A tyrosine stands on one of the two helices that form this binding site, with small alanines nearby and arginines and a histidine around them. The target is the osmotically inducible protein OsmC from Herpetosiphon, possibly just one domain of it.

Target sequence: MRIFVTQANQLDLIFDAQAFGYPADLNPVQLQAAALVGCTAAVMERYAETAELDLTSTRLSIRWSFGSEPRRIDHYAIEVSLPTALTEARQAAVLRAAQHCTVHATLEHPPLIEIRQV

Starting design, an 83-residue minibinder: NSNEKLSPRALAFVALEKRIVQELGRKKPNAKVAEMLPEIVDDGVAEAKMLGEMSGRPFSEAQLEALRERNRAYSAEWLRENQ

Predicted structure:
Amino acid sequence: MRIFVTQANQLDLIFDAQAFGYPADLNPVQLQAAALVGCTAAVMERYAETAELDLTSTRLSIRWSFGSEPRRIDHYAIEVSLPTALTEARQAAVLRAAQHCTVHATLEHPPLIEIRQV
Amino acid sequence: NSNEKLSPRALAFVALEKRIVQELGRKKPNAKVAEMLPEIVDDGVAEAKMLGEMSGRPFSEAQLEALRERNRAYSAEWLRENQ
């Protein structure tokens, strides 16, 4: 299986004779989590640039768990360790800004998914 | 600039500032909240600036300054009411 970025908003995937494998050795569930935590971090960095804050040593970790009926990820937990040099108000502002990520919004407002034969 | 009217988009950030300060006042001693108010004002303006840019509809510097002035006025009002 091979994946191609064919346009800014388009990926193509081709089945082939090779064994199934994802780029970077991540499975689809891990890739979705990586997109969420990566998007969260990107907004945090953009806020820090705007507010002139230093986020050096910041760590994010993401965990998930499955619900049933249907089996799906039903909970994400993102843990953020912010630098102790930031005041409480600054830390709260960074965390508030982090929630303005497009991937967060997409998960909270699920898109229409269409699969059709061409 | 006291002559710059706040748009509905900017008024959402005035409302946000008020909610943050009111929530802090319910959870913390008034002296602690008072210490935080200048940073809360600065952070509210920075959030508005970032979100305006991300939406492709940036606030002007005059609009951001008007927002800052309005939120400083609310901070002063809160301090008078919660000495």
């Amino acid at each position: 299986m091979r994946i191609f970025v064919t346009q800014a908003n388009q990926l193509d995937l081709i089945f082939d004779a090779q064994a199934f494998g994802y780029p970077a050795d991540l499975n689809p569930v891990q890739l979705q989590a990586a997109a969420l935590v990566g998007c969260t971090a990107a907004v945090m960095e953009r806020y820090a640039e705007t507010a002139e804050l230093d986020l050096t040593s910041t760590r994010l970790s993401i965990r998930w768990s499955f619900g049933s009926e249907p089996r799906r990820i039903d909970h994400y937990a993102i843990e953020v360790s912010l630098p102790t040099a930031l005041t409480e108000a600054r830390q709260a502002a960074v965390l508030r800004a982090a929630q303005h990520c497009t991937v967060h919004a997409t998960l909270e407002h699920p898109p229409l998914i269409e699969i059709r034969q061409v | 600039n006291s002559n710059e009217k706040l748009s509905p988009r900017a008024l959402a950030f005035v409302a946000l500032e008020k909610r943050i300060v009111q929530e802090l006042g319910r959870k913390k001693p008034n002296a602690k909240v008072a210490e935080m108010l200048p940073e809360i004002v600065d952070d509210g303006v920075a959030e508005a600036k970032m979100l305006g840019e991300m939406s492709g509809r940036p606030f002007s510097e005059a609009q951001l300054e008007a927002l800052r002035e309005r939120n400083r006025a609310y901070s002063a009002e809160w301090l008078r009411e919660n000495q």

Every structure and outcome here comes from prediction, so the effects on binding are plausible guesses rather than measurements. Each round edits the best design so far and is compared with it. Edited positions always belong to the binder, whose second helix makes most of the starting contacts.

## Round 1: position 43

In the second helix, Asp43 forms a salt bridge with the target's Arg90, touches its Ala93 and makes a backbone hydrogen bond with its Tyr47. What comes of changing aspartate 43 to isoleucine?

Predicted binding is far weaker, and the edit is dropped. No reliable pose emerges, perhaps because nothing makes up for the lost charge pair.

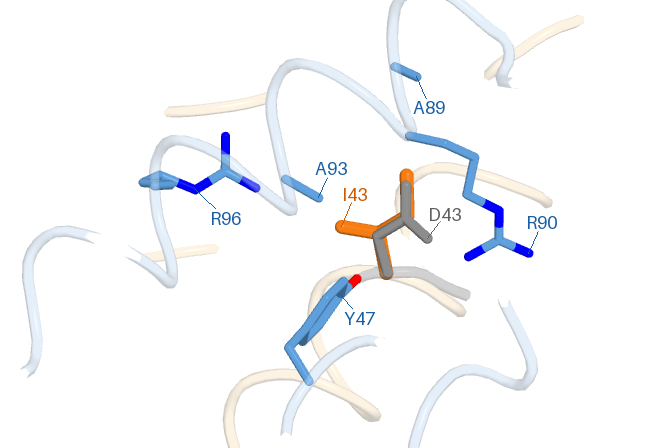
Aspartate 43 to isoleucine near the target's Tyr47 and Arg90, with the old side chain gray, the new one orange and target residues blue. The close-ups each come from a single predicted structure, whose polar contacts are dashed; the text follows the consensus of the predictions, so the two can differ.

## Round 2: positions 28 and 42

The binder's Lys28, in a loop, pairs with the target's Glu88, while its Asp42 only grazes the target's Arg90. How do lysine 28 to asparagine and aspartate 42 to glutamate fare?

The variant ranks lower and cannot be placed with confidence. Losing the lysine's salt bridge is a plausible cause, though the edits are not separated.

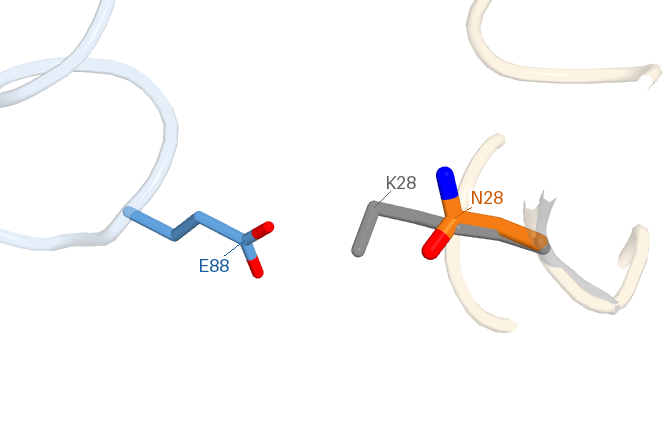
Lysine 28 to asparagine near the target's Glu88, overlaid on the earlier pose.

## Round 3: position 39

The binder's Glu39 hydrogen-bonds to the target's Thr87 and lies against its Ala89 and Arg90. What about glutamate 39 to tyrosine?

It ranks far lower, with no dependable pose. A bulky, neutral ring probably cannot reproduce the carboxylate's fit beside a threonine and an arginine.

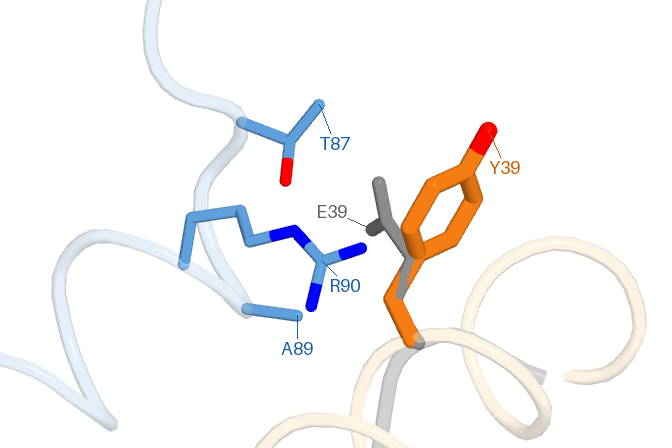
Glutamate 39 to tyrosine by the target's Thr87, Ala89 and Arg90, overlaid on the earlier pose.

## Round 4: positions 43, 50 and 57

The binder's Met50 nestles among the target's Val43, Arg46, Tyr47, Thr50 and Ala97. Its Asp43 still pairs with Arg90, and its loop residue Arg57 has no lasting contact. What follows from aspartate 43 to isoleucine, methionine 50 to phenylalanine and arginine 57 to glutamate?

Predicted binding is much weaker, and the placement is uncertain. The isoleucine did this alone in round 1, so little can be inferred about the other edits.

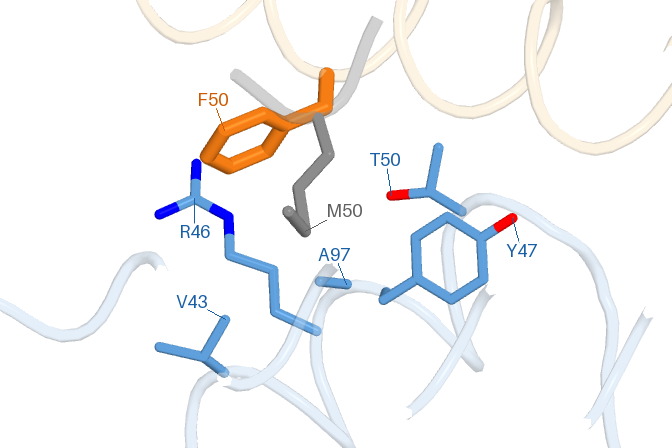
Methionine 50 to phenylalanine among the target's Val43, Tyr47 and Ala97, overlaid on the earlier pose.

## Round 5: positions 39, 50 and 54

Along the second helix, Glu39 bonds to the target's Thr87, Met50 occupies the patch by its Tyr47, and Met54 touches its Arg46. Where do glutamate 39 to threonine, methionine 50 to threonine and methionine 54 to glutamine lead?

The design ranks far lower and has no trustworthy pose. Shorter or more polar side chains probably give up reach and nonpolar contact. The starting design remains the best so far.

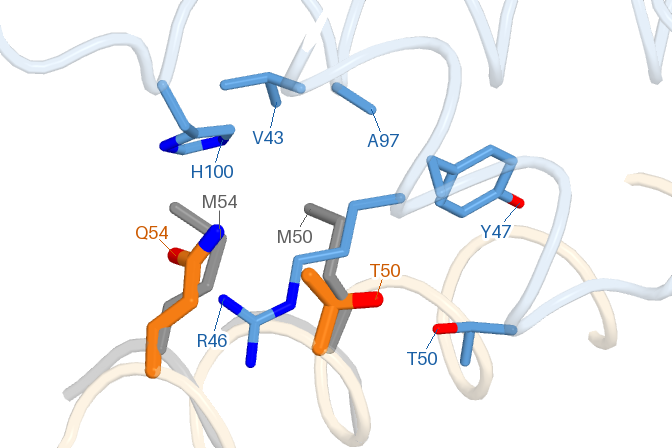
Methionine 50 to threonine and methionine 54 to glutamine near the target's Arg46 and Tyr47, overlaid on the earlier pose.

## Round 6: positions 43, 47 and 50

The binder's Asp43 and Glu47 pair with the target's Arg90 and Arg96 respectively, and its Met50 lies by the target's Tyr47. What results from aspartate 43 to isoleucine, glutamate 47 to phenylalanine and methionine 50 to phenylalanine?

Predicted binding is far stronger, and all three edits carry forward. Ile43 rests on the target's Ala89 and Arg90, Phe47 meets its Tyr47, Arg96 and Ala97, and Phe50 keeps the methionine's partners. A continuous nonpolar face seems to outweigh the lost salt bridges. Comparison with round 4 points toward Phe47, although position 57 also differs.

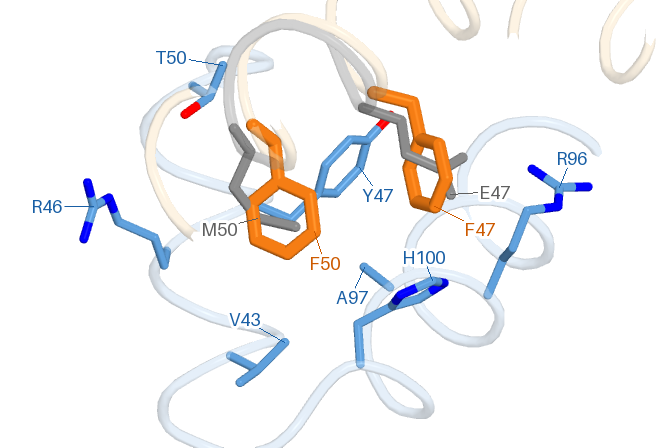
Methionine 50 and glutamate 47 to phenylalanine by the target's Tyr47, Arg96 and Ala97.

## Round 7: positions 21, 47 and 50

The binder's Phe47 and Phe50 both touch the target's Tyr47 and Ala97, while Val21, in its first helix, has no steady partner. What is the effect of valine 21 to isoleucine, phenylalanine 47 to glutamate and phenylalanine 50 to methionine?

The variant ranks much lower. Glu47 regains its salt bridge with the target's Arg96 and Met50 reaches the same residues as before, but these apparently cannot replace the rings.

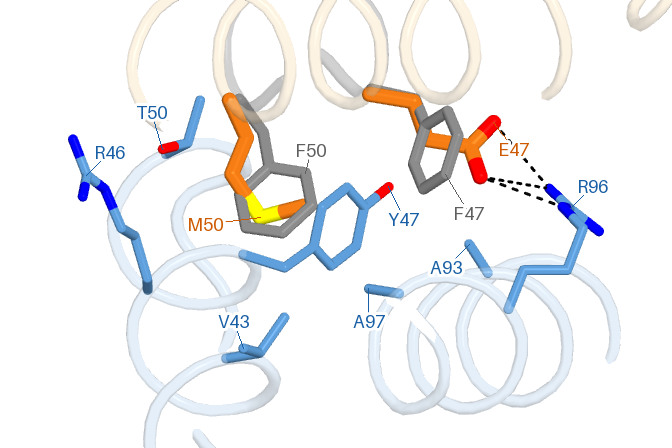
Phenylalanine 50 to methionine and phenylalanine 47 to glutamate near the target's Tyr47 and Arg96.

## Round 8: positions 31, 47 and 50

The same rings still flank the target's Tyr47, and the binder's Ala31 makes no regular contact. How does alanine 31 to glutamate do alongside phenylalanine 47 to glutamate and phenylalanine 50 to methionine?

Again predicted binding is far weaker, now without a reliable pose. The shared reversions suggest that the aromatic pair matters, without showing which ring matters more.

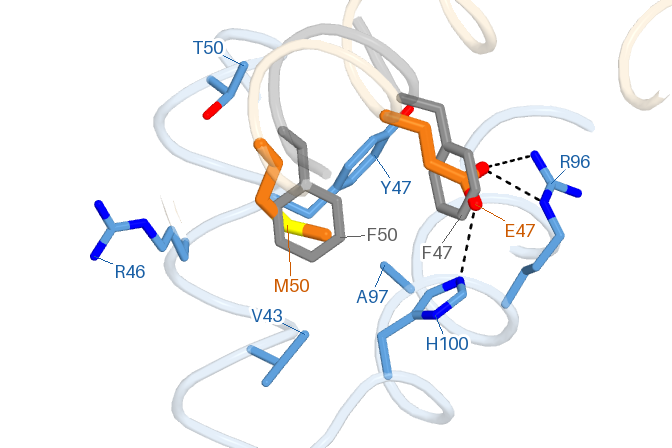
Phenylalanine 50 to methionine and phenylalanine 47 to glutamate by the target's Tyr47, Ala97 and His100.

## Round 9: position 46

The binder's Ala46 touches the target's Ala51. What does alanine 46 to leucine do?

It ranks higher and is kept. Leucine touches the same alanine, while elsewhere the binder's Asp42 pairs with Arg90, its Phe47 reaches His100 and its Glu53 hydrogen-bonds to Thr50. The larger side chain may seat the whole helix better.

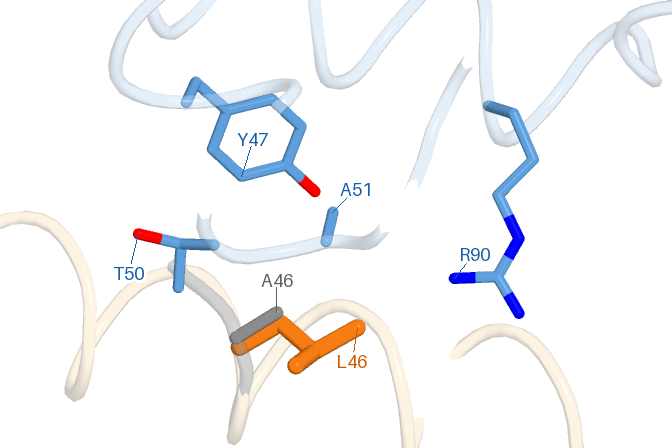
Alanine 46 to leucine near the target's Tyr47, Thr50 and Ala51.

## Round 10: positions 16, 50 and 53

Leu16, in the binder's first helix, leans on the target's Arg96. Phe50 fills the patch by the target's Val43, and Glu53 bonds to its Thr50. What happens with leucine 16 to aspartate, phenylalanine 50 to aspartate and glutamate 53 to threonine?

Predicted binding is much weaker, and no convincing pose remains. Burying a charge at position 50 is the likeliest cost, though any of the edits could contribute.

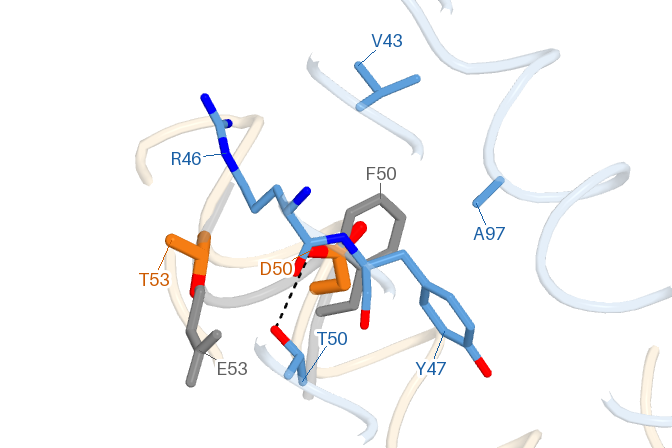
Phenylalanine 50 to aspartate and glutamate 53 to threonine near the target's Val43, Tyr47 and Thr50.

## Round 11: positions 10 and 16

In the first helix, Ala10 has no steady target contact and Leu16 lies against the target's Arg96. How do alanine 10 to leucine and leucine 16 to glutamate compare?

Predicted binding is stronger, and both edits stay. Glu16 forms a salt bridge with Arg96, giving that arginine an acidic partner again while Phe47 remains in place. This probably helps, but Leu10, though it makes no steady contact, cannot be ruled out.

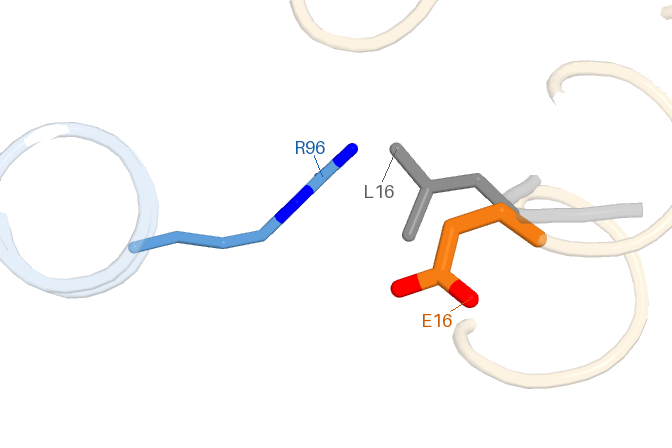
Leucine 16 to glutamate beside the target's Arg96.

## Round 12: positions 16 and 47

The binder's Glu16 pairs with the target's Arg96, and its Phe47 touches the target's Tyr47, Arg96, Ala97 and His100. What about glutamate 16 to leucine with phenylalanine 47 to tyrosine?

This ranks far lower. The new tyrosine hydrogen-bonds to the target's His100 and Arg96 backbone, but Leu16 offers only nonpolar contact. The added bonds may not repay the lost salt bridge and the cost of burying a hydroxyl.

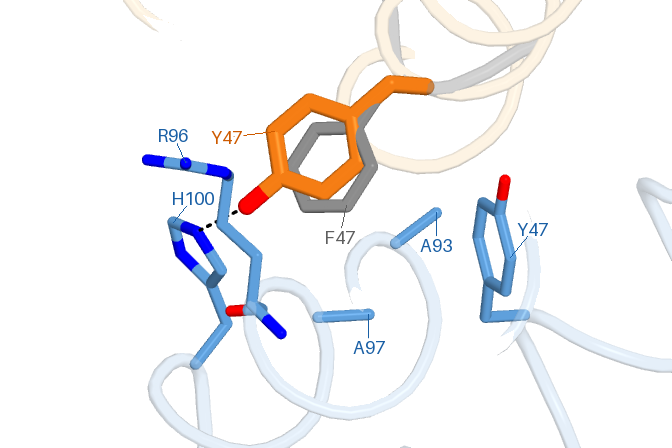
Phenylalanine 47 to tyrosine near the target's Arg96, Ala97 and His100.

## Round 13: positions 36 and 49

The binder's Met36 just brushes the target's Ala89, and its Lys49 rests on the target's Thr50. Where do methionine 36 to leucine and lysine 49 to glutamine leave the design?

It ranks lower. Gln49 keeps the threonine contact, but Leu36 has no steady partner and the binder's Glu39 stops packing against Arg90. That end of the interface may have loosened.

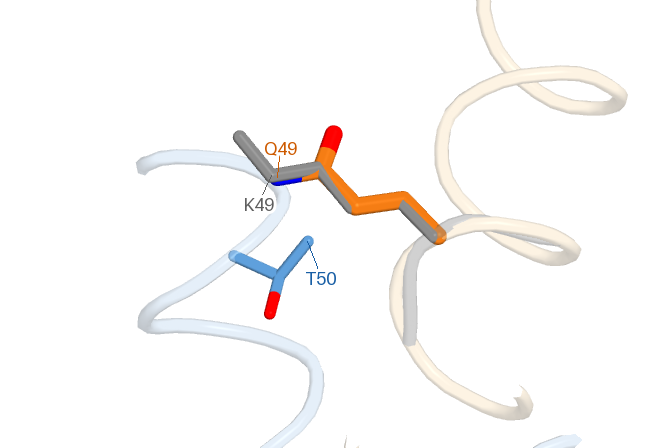
Lysine 49 to glutamine beside the target's Thr50.

## Round 14: position 51

The binder's Leu51 sits against the target's His100. What comes of leucine 51 to phenylalanine?

Predicted binding is far weaker. The new ring hardly reaches His100, and the binder's Phe47 loses that contact too. A rigid ring seems to fit this spot less well than leucine.

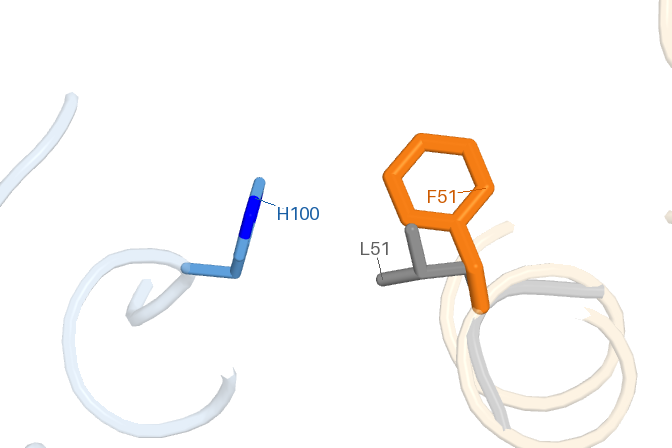
Leucine 51 to phenylalanine beside the target's His100.

## Round 15: positions 3, 16 and 47

The binder's Asn3, in a loop, has no lasting contact, while its Glu16 and Phe47 both engage the target's Arg96. What follows from asparagine 3 to serine, glutamate 16 to leucine and phenylalanine 47 to tyrosine?

The variant ranks much lower. The new tyrosine bonds to His100 but no longer packs against the target's Tyr47, Leu16 only skims Arg96, and Phe50 loses the target's Thr50. This echoes round 12, still without separating the shared edits.

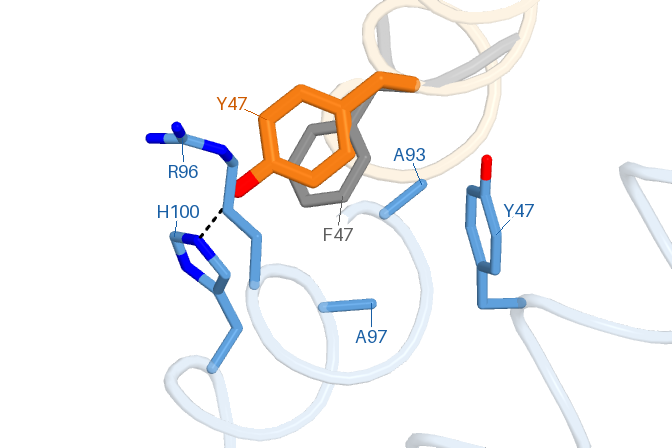
Phenylalanine 47 to tyrosine among the target's Tyr47, Arg96 and His100.

## Round 16: position 46

The binder's Leu46 lies on the target's Ala51. How does leucine 46 to methionine fare?

Predicted binding is far weaker. Methionine still touches Ala51, but the binder's Glu16 loses its salt bridge with Arg96. Leucine's branched shape may hold the pose better, though the local contacts do not explain so large a drop.

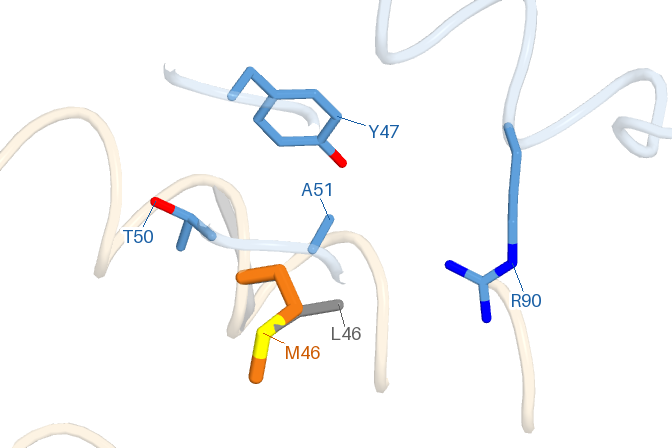
Leucine 46 to methionine near the target's Thr50 and Ala51.

## What the target wants

The overall best is the design from round 11, which ranks far higher than the start and has a confidently predicted interface. It carries Leu10, Glu16, Ile43, Leu46, Phe47 and Phe50.

Final design: NSNEKLSPRLLAFVAEEKRIVQELGRKKPNAKVAEMLPEIVDIGVLFAKFLGEMSGRPFSEAQLEALRERNRAYSAEWLRENQ

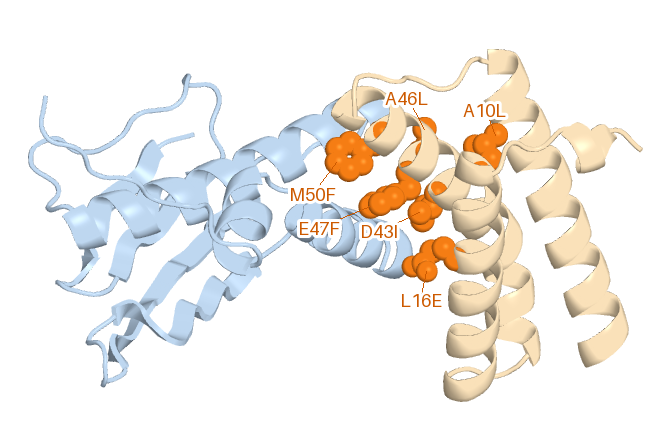
The final complex, with the target pale blue, the binder pale orange and side chains that differ from the start as orange spheres.

The predictions favor a nonpolar core on the binder's second helix, with phenylalanines at 47 and 50 against the target's Tyr47 and Ala97. Leucine suits position 46, by the target's Ala51, and position 51, by its His100. Isoleucine at 43 is favored only in designs that have both rings.

Around that core they favor polar partners: the binder's Glu16 for Arg96, Lys28 for Glu88, Glu39 for Thr87 and Arg90, and Glu53 for Thr50. Several of these were only changed in combination, so their individual worth is uncertain.

The edits most clearly to avoid are tyrosine at 39, methionine at 46 and phenylalanine at 51. Variants with small polar residues at 50, or tyrosine at 47 alongside leucine at 16, also rank far lower. Here, a snug shape appears to count for more than sheer bulk or extra hydrogen bonds.